# Fitting a minibinder to a MarR-type helix-turn-helix protein

How does a small protein grip a surface where charged and oily groups lie side by side? This site, on an HTH marR-type domain-containing protein, mixes many arginines with a few glutamates and some exposed hydrocarbon. A partner must displace water from that surface while accommodating charges of both signs.

The target sequence: MLINENNDLSEHAETMPNKTDSDAGQPSASDTATAKPKRSLREPRRSLAIGLLRAREAVMSHFRPILAAHDVTEQQWRVIRVLYEGGKLDATELADKASILAPSLTRMIRLLEERGFITKHKDEADGRRVLLQITPAGEAIVTEVMPESLKVYADIDARFGVQRVEQLLDMLEELASLRLENGSVGEE

The starting binder, a 67-residue minibinder: QTAFQKFLDAFAAAYNAGESIDALKKRLDDFEEQAKEDEGINPDDLEEFMELFYEALDEIEEEEEEQ

A model of the two together, with the target as the first chain:
């Protein structure tokens, strides 16, 4: 689900040939015979990557005031929400589910622990593994934010169309699973 | 309309109008500097916005180099 509170966009397009054509007798950056045009810069010039960023911001702009009223940031909210739903998770699982880079997650864990919203535990099965868990104070943030966040989603559904939202989510999931050709066939 | 939305709209318009990647990178750098001084923008939200945006710009730059 790419448009829930996490708004995760992890897609990257694979490389395309860099090439400019040259006239006879004029220098060029490359004179290779293998360069050819790519679809993404066809006319009109539009970028999938920019479009995804604009859509993400349009959605997230409605949530930030709600989160600010509870003194949490977007990234902190994703951490709290993932732990609320998933229980005890290690940092790798949490980073993946919350779509947060490891350096940012380390900072978020420290801040949330200092505020009493999460705790750390050693894994009983593997003493090297540290598990993170939401506290009752963190759960309170979720129960306060969730009704307001659901109103935002309901408004999007009403304005954009419930079926159109579902179709968009299906396309975003398909896009997120896309594997561009780089020599790996059959990789999922 | 948030500061991020205003910037994204202006950036998209500049990209569509054919501004160079170097000029677009300068717009992003200027925005980041201004945004760091804006008390209405949470620093963690800004950091994530910039990380996502630099990734998107890298994708655009790779596409243009392959043209």

All structures and binding effects here are computed predictions, not measurements.

In the starting model, the binder's first helix lies along target I50, L53, R54 and E57. Its third helix also meets I50 and L53 and reaches toward target E74, R78 and R107. Each mutant carries one edit to the binder and is compared with the baseline, the best design so far.

## E to N at position 48

With E to N at position 48, is the binder predicted to attach better than before?

Result: Yes, it is predicted to attach better.

In the third helix, E48 forms salt bridges with target R56 and R78, but also sits near the like charge of target E74. Neutral N48 hydrogen-bonds to both E74 and R78 and still rests against target Q75. The pose shifts: binder D45 settles against target R64, and binder A56 leaves target A49. An amide can both donate and accept hydrogen bonds, which plausibly suits this mixed environment better than an acid does. This mutant becomes the baseline.

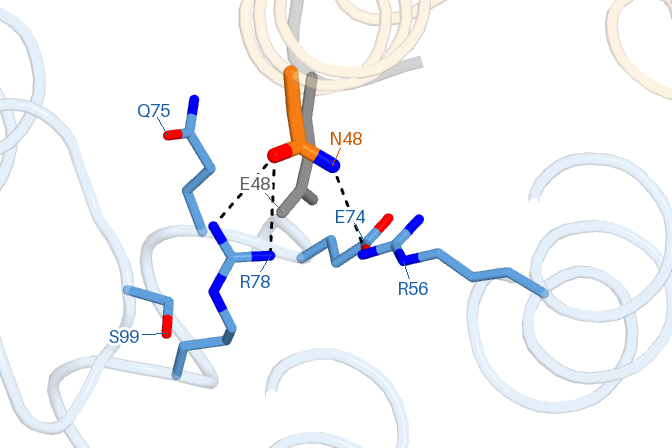
E to N at position 48 near target R56, E74, Q75 and R78, with the old side chain gray, the new one orange and target residues blue. Dashes in these pictures mark polar contacts in a single prediction; a bond that most other predictions lack is treated as absent in the text.

## Y to H at position 15

Does Y to H at position 15 strengthen predicted binding?

Result: No, predicted binding stays about the same.

Y15, in the first helix, lies against target R45, S47 and I50 and makes a backbone hydrogen bond to R45. The smaller histidine keeps only I50, in a shifted pose. The lost contacts apparently matter little, or the shift compensates. The baseline keeps Y15.

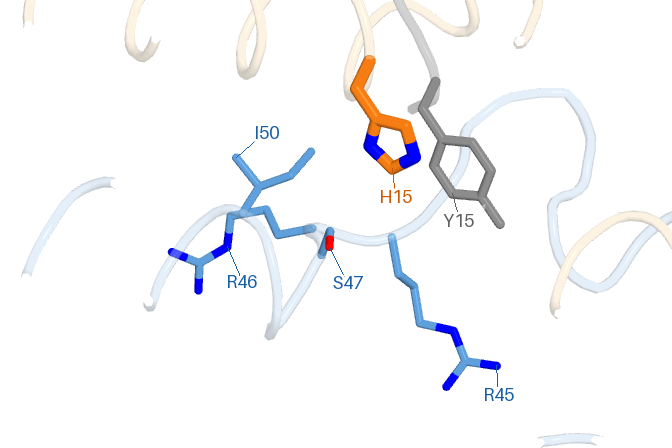
Y to H at position 15, beside target R45, R46, S47 and I50.

## F to L at position 11

Is F to L at position 11 favourable or unfavourable for binding?

Result: Unfavourable, according to the prediction.

F11 extends from the first helix to target I50, whereas leucine finds no lasting contact. Binder T2, Q5 and L8 also lose their packing against target S61, E57 and L53, respectively. Both side chains are hydrophobic, so the ring's reach and breadth probably help seat the helix. F11 stays.

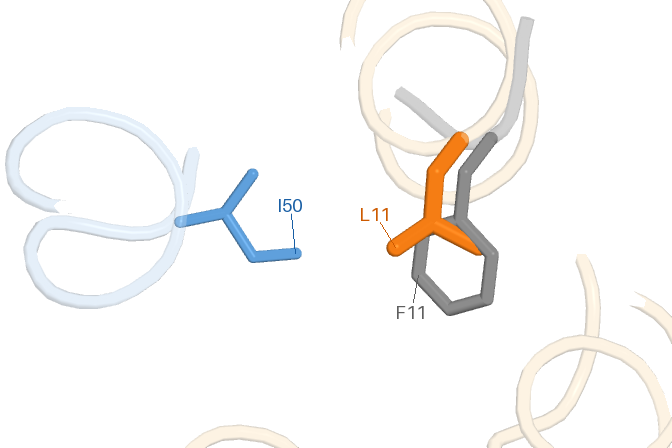
F to L at position 11, with target I50.

## E to K at position 63

How does E to K at position 63 alter the way the binder recognises the target?

Result: Predicted recognition is essentially unchanged.

Neither side chain at this third-helix position holds a stable contact with the target, which may explain why reversing the charge matters so little. Elsewhere, binder D45 loses its salt bridge to target R64 without evident cost. The edit is not kept.

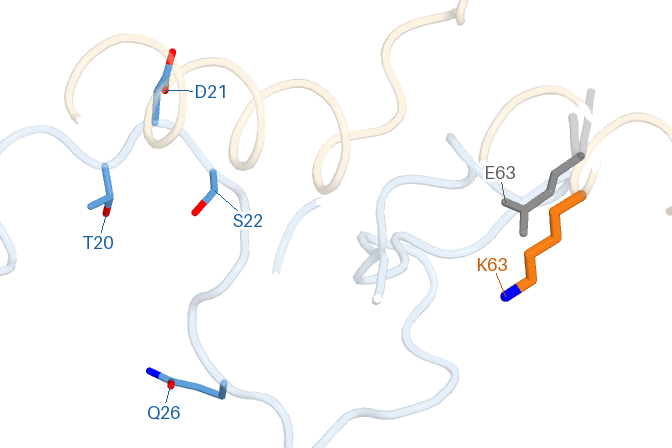
E to K at position 63, with target T20, D21, S22 and Q26.

## E to R at position 19

After E to R at position 19, does the binder attach better?

Result: No, it is expected to attach about as before.

E19, in the loop after the first helix, makes a backbone hydrogen bond to target R45. Arginine makes no persistent contact, so this peripheral bond seems dispensable. The baseline retains E19.

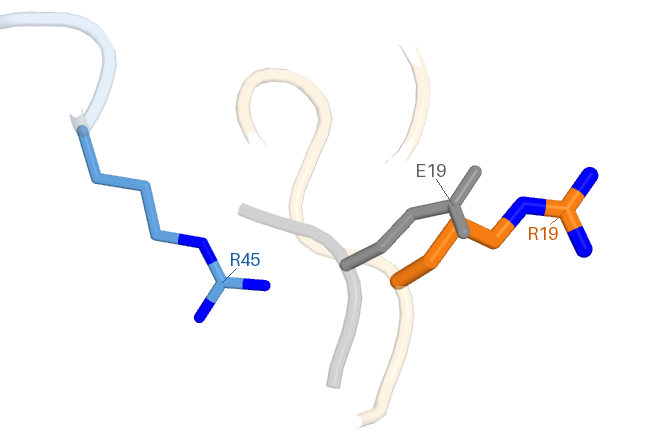
E to R at position 19, near target R45.

## A to P at position 17

Does A to P at position 17 strengthen binding?

Result: No, predicted binding gets much weaker.

A17 sits at the end of the first helix with no regular target contact, yet the proline mutant cannot be placed reliably on the target. Proline lacks a backbone amide hydrogen and restricts backbone geometry, so it may distort the helix end and the following loop. A17 stays.

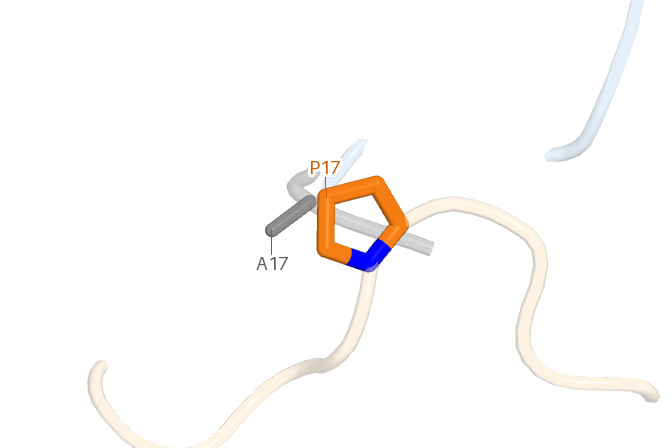
A to P at position 17, with no target residue close enough to be drawn.

## D to F at position 45

Is D to F at position 45 favourable or unfavourable for binding?

Result: Strongly unfavourable in the prediction.

D45, in the third helix, packs and forms a salt bridge with target R64. It also hydrogen-bonds to the backbone of target E74, despite that residue's like charge. With phenylalanine, no dependable pose emerges. The ring can make neither polar bond and may be too bulky. Since the mutant at position 63 loses the salt bridge harmlessly, that loss alone is an unlikely explanation. D45 stays.

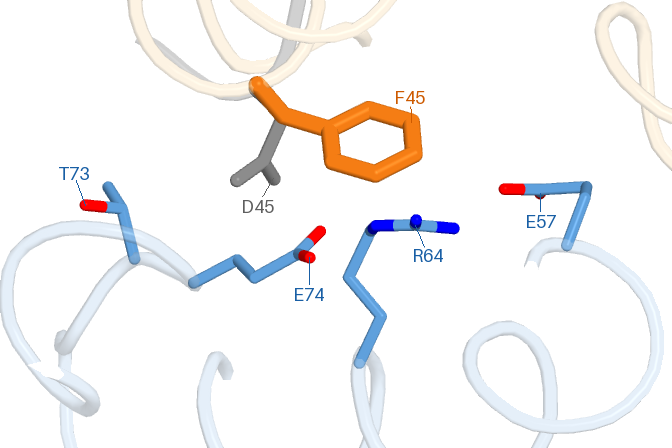
D to F at position 45, laid onto the earlier design's pose beside target E57, R64, T73 and E74.

## L to D at position 8

How does L to D at position 8 alter recognition of the target?

Result: Predicted recognition worsens sharply.

L8, in the first helix, nestles among target L53, R54 and E57. The long side chains of arginine and glutamate offer hydrocarbon surface as well as charge. Aspartate leaves the model without a convincing pose, probably because it fills this space poorly and brings a negative charge beside L53 and E57. L8 stays.

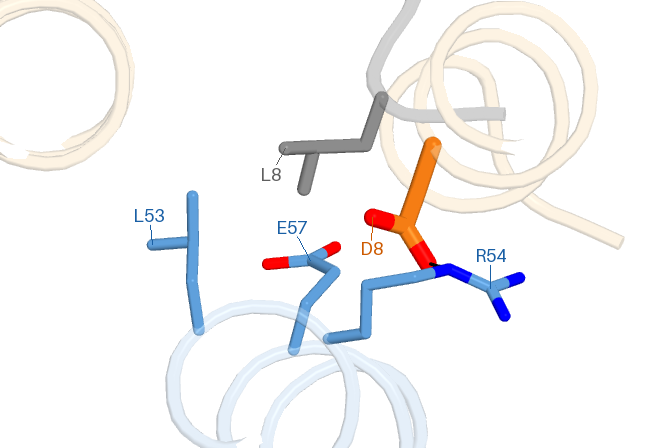
L to D at position 8, among target L53, R54 and E57.

## F to I at position 4

With F to I at position 4, does the binder attach better?

Result: No, it is predicted to attach less well.

Early in the first helix, F4 spans target E57 and R64, while isoleucine reaches only E57. Binder T2 loses its hydrogen bond to E57 and its contact with target S61, although binder N48 gains a hydrogen bond to target Q75. A flat aromatic face suits an arginine neighbour, and the shorter, branched side chain seems a poor substitute. F4 stays.

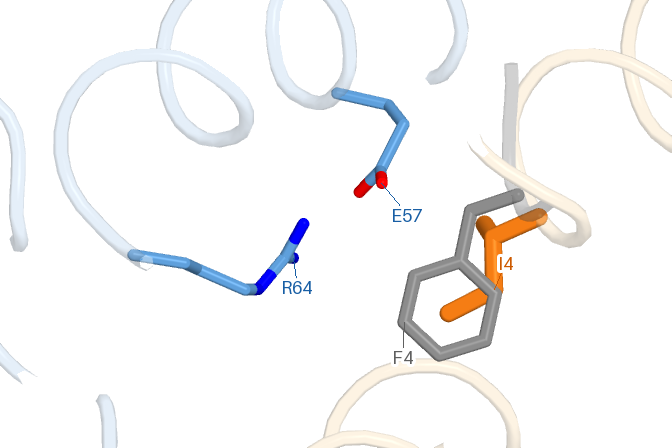
F to I at position 4, with target E57 and R64.

## N to E at position 16

Does N to E at position 16 strengthen binding?

Result: Yes, it strengthens predicted binding.

Near the end of the first helix, N16 only grazes target P44, R45 and R46, and glutamate just brushes R45. These contacts do not explain the gain. Longer-range attraction to the arginines is possible, though no new salt bridge appears. The new baseline carries E16 and N48.

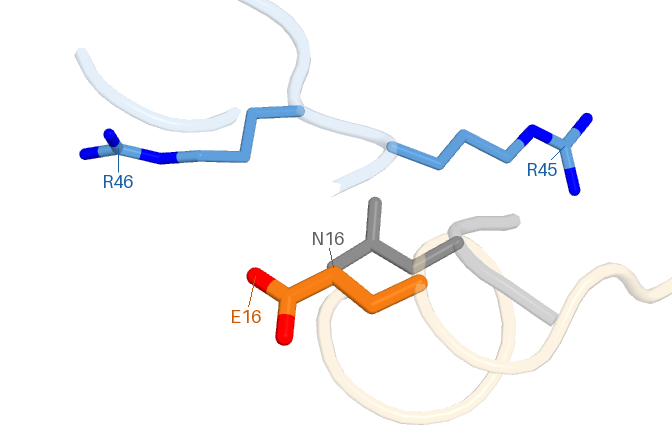
N to E at position 16, near target R45 and R46.

## E to I at position 59

Is E to I at position 59 favourable or unfavourable for binding?

Result: Neither; it looks neutral in the prediction.

E59, in the third helix, makes only glancing contact with target A49, and isoleucine establishes no firm contact. A hydrophobic side chain presumably adds little without a surface to cover. The edit is not kept.

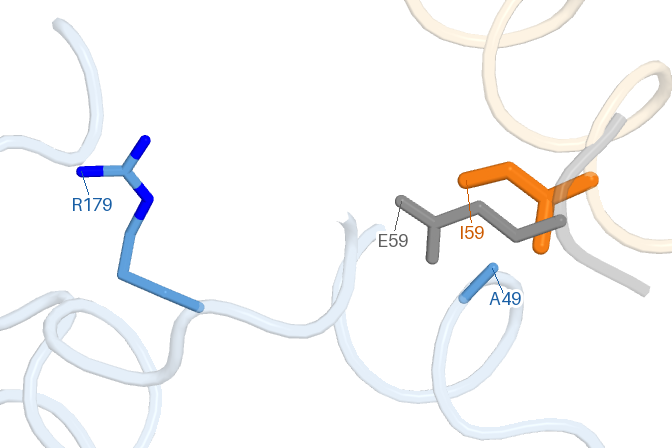
E to I at position 59, with target A49 and R179.

## I to Y at position 60

How does I to Y at position 60 alter recognition of the target?

Result: Predicted recognition worsens.

I60 sits on the third helix against target S47 and I50. Tyrosine holds neither contact, suggesting that its long, rigid ring cannot settle where compact isoleucine fits. I60 stays.

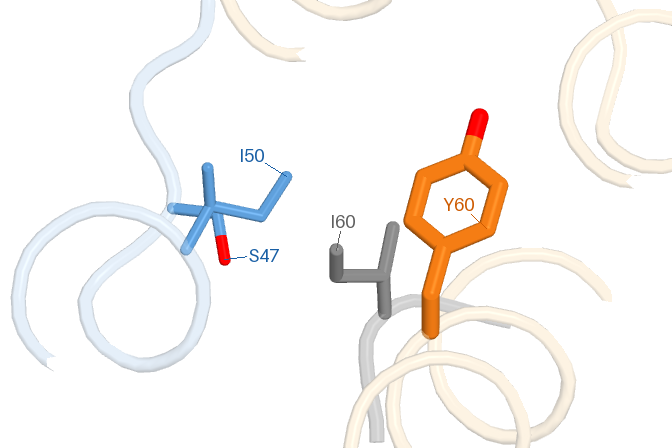
I to Y at position 60, beside target S47 and I50.

## L to Y at position 8

After L to Y at position 8, does the binder attach better?

Result: No, it is predicted to attach far less well.

Tyrosine touches the same target residues as leucine: L53, R54 and E57. Binder Q5 and N48 even gain hydrogen bonds, to target S61 and Q75 respectively, so the contacts alone do not account for the drop. Taken with the aspartate mutant, this suggests a space that needs leucine's size as well as its nonpolar character. L8 stays.

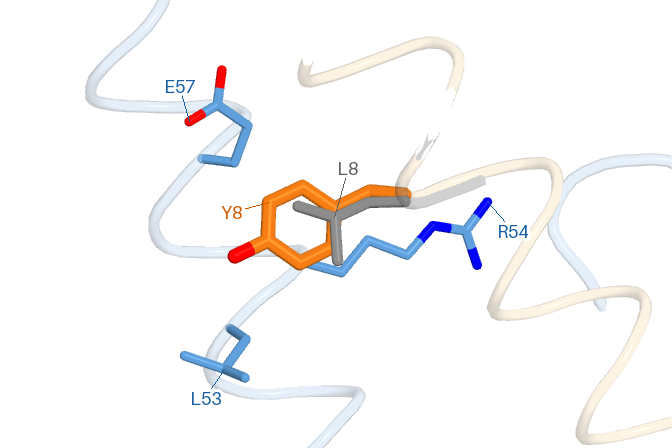
L to Y at position 8 among target L53, R54 and E57, with the old binder laid onto the new pose.

## A to M at position 12

Does A to M at position 12 strengthen binding?

Result: No, computed binding gets much weaker.

A12, in the first helix, rests against target R54, and methionine additionally reaches target I50. Binder Q5 gains a hydrogen bond to target S61, binder E16 a salt bridge to R54, and binder L52 a contact with target L53. However, binder T2 and Q5 lose their hold on target E57, and binder L8 leaves L53. The longer side chain may wedge the helix out of its close fit. A12 stays.

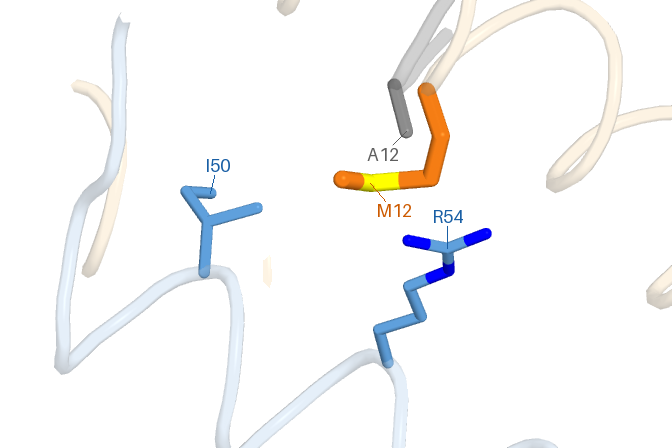
A to M at position 12 beside target I50 and R54, with the old binder laid onto the new pose.

## Q to A at position 5

Is Q to A at position 5 favourable or unfavourable for binding?

Result: Neither; the predicted effect is neutral.

Q5, in the first helix, leans on target E57. Alanine scarcely reaches it, and the pose shifts. The glutamine's contact seems to contribute little, perhaps because binder F4 and L8 also cover E57 in the baseline. The edit is not kept.

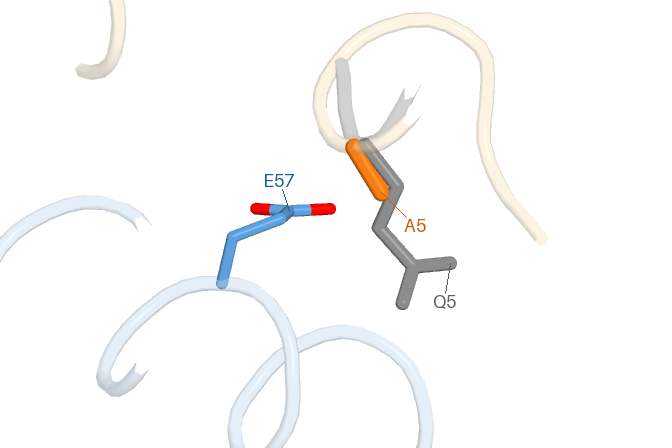
Q to A at position 5 near target E57, with the old binder laid onto the new pose.

## F to V at position 53

How does F to V at position 53 alter recognition of the target?

Result: Predicted recognition improves.

Binder F53, in the third helix, meets target L53, and the smaller valine preserves that contact. Farther along the interface, binder D44 gains packing against target M108. Removing bulk may let the helix settle more comfortably, although the contacts do not establish this. The edit joins the baseline.

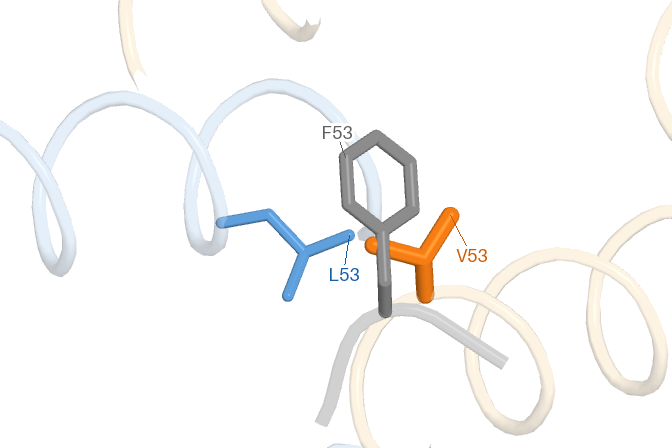
F to V at binder position 53, against target L53.

## What this target wants from a binder

The best design combines E to N at position 48, N to E at position 16 and F to V at position 53. It is predicted to bind far better than the start, with a confidently modelled interface.

Its sequence: QTAFQKFLDAFAAAYEAGESIDALKKRLDDFEEQAKEDEGINPDDLENFMELVYEALDEIEEEEEEQ

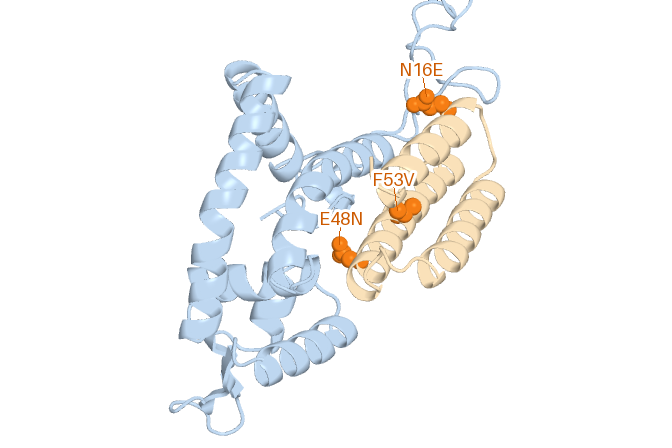
The whole final complex, with the target pale blue, the binder pale orange and the side chains that differ from the start as orange spheres.

The predictions favour closely sized nonpolar side chains along the target helix bearing I50, L53, R54 and E57. On the binder's first helix, that means aromatic reach at positions 4 and 11, leucine at 8 and a small alanine at 12. On its third helix, compact valine at 53 and isoleucine at 60 fare better than aromatic rings.

Around this core, the models favour polar groups matched to their neighbours: aspartate at binder position 45, a neutral amide at 48 between target E74 and R78, and glutamate at 16 near target R45. Binder D9, D44, E47 and E64 also pair with target arginines, though no mutant tests them. Positions 5, 15, 19, 59 and 63 tolerate the edits tried.

The predictions argue against shortening the rings at binder positions 4 and 11, placing an acid or a large ring at 8, adding bulk at 12, 45 or 60, and putting proline at 17.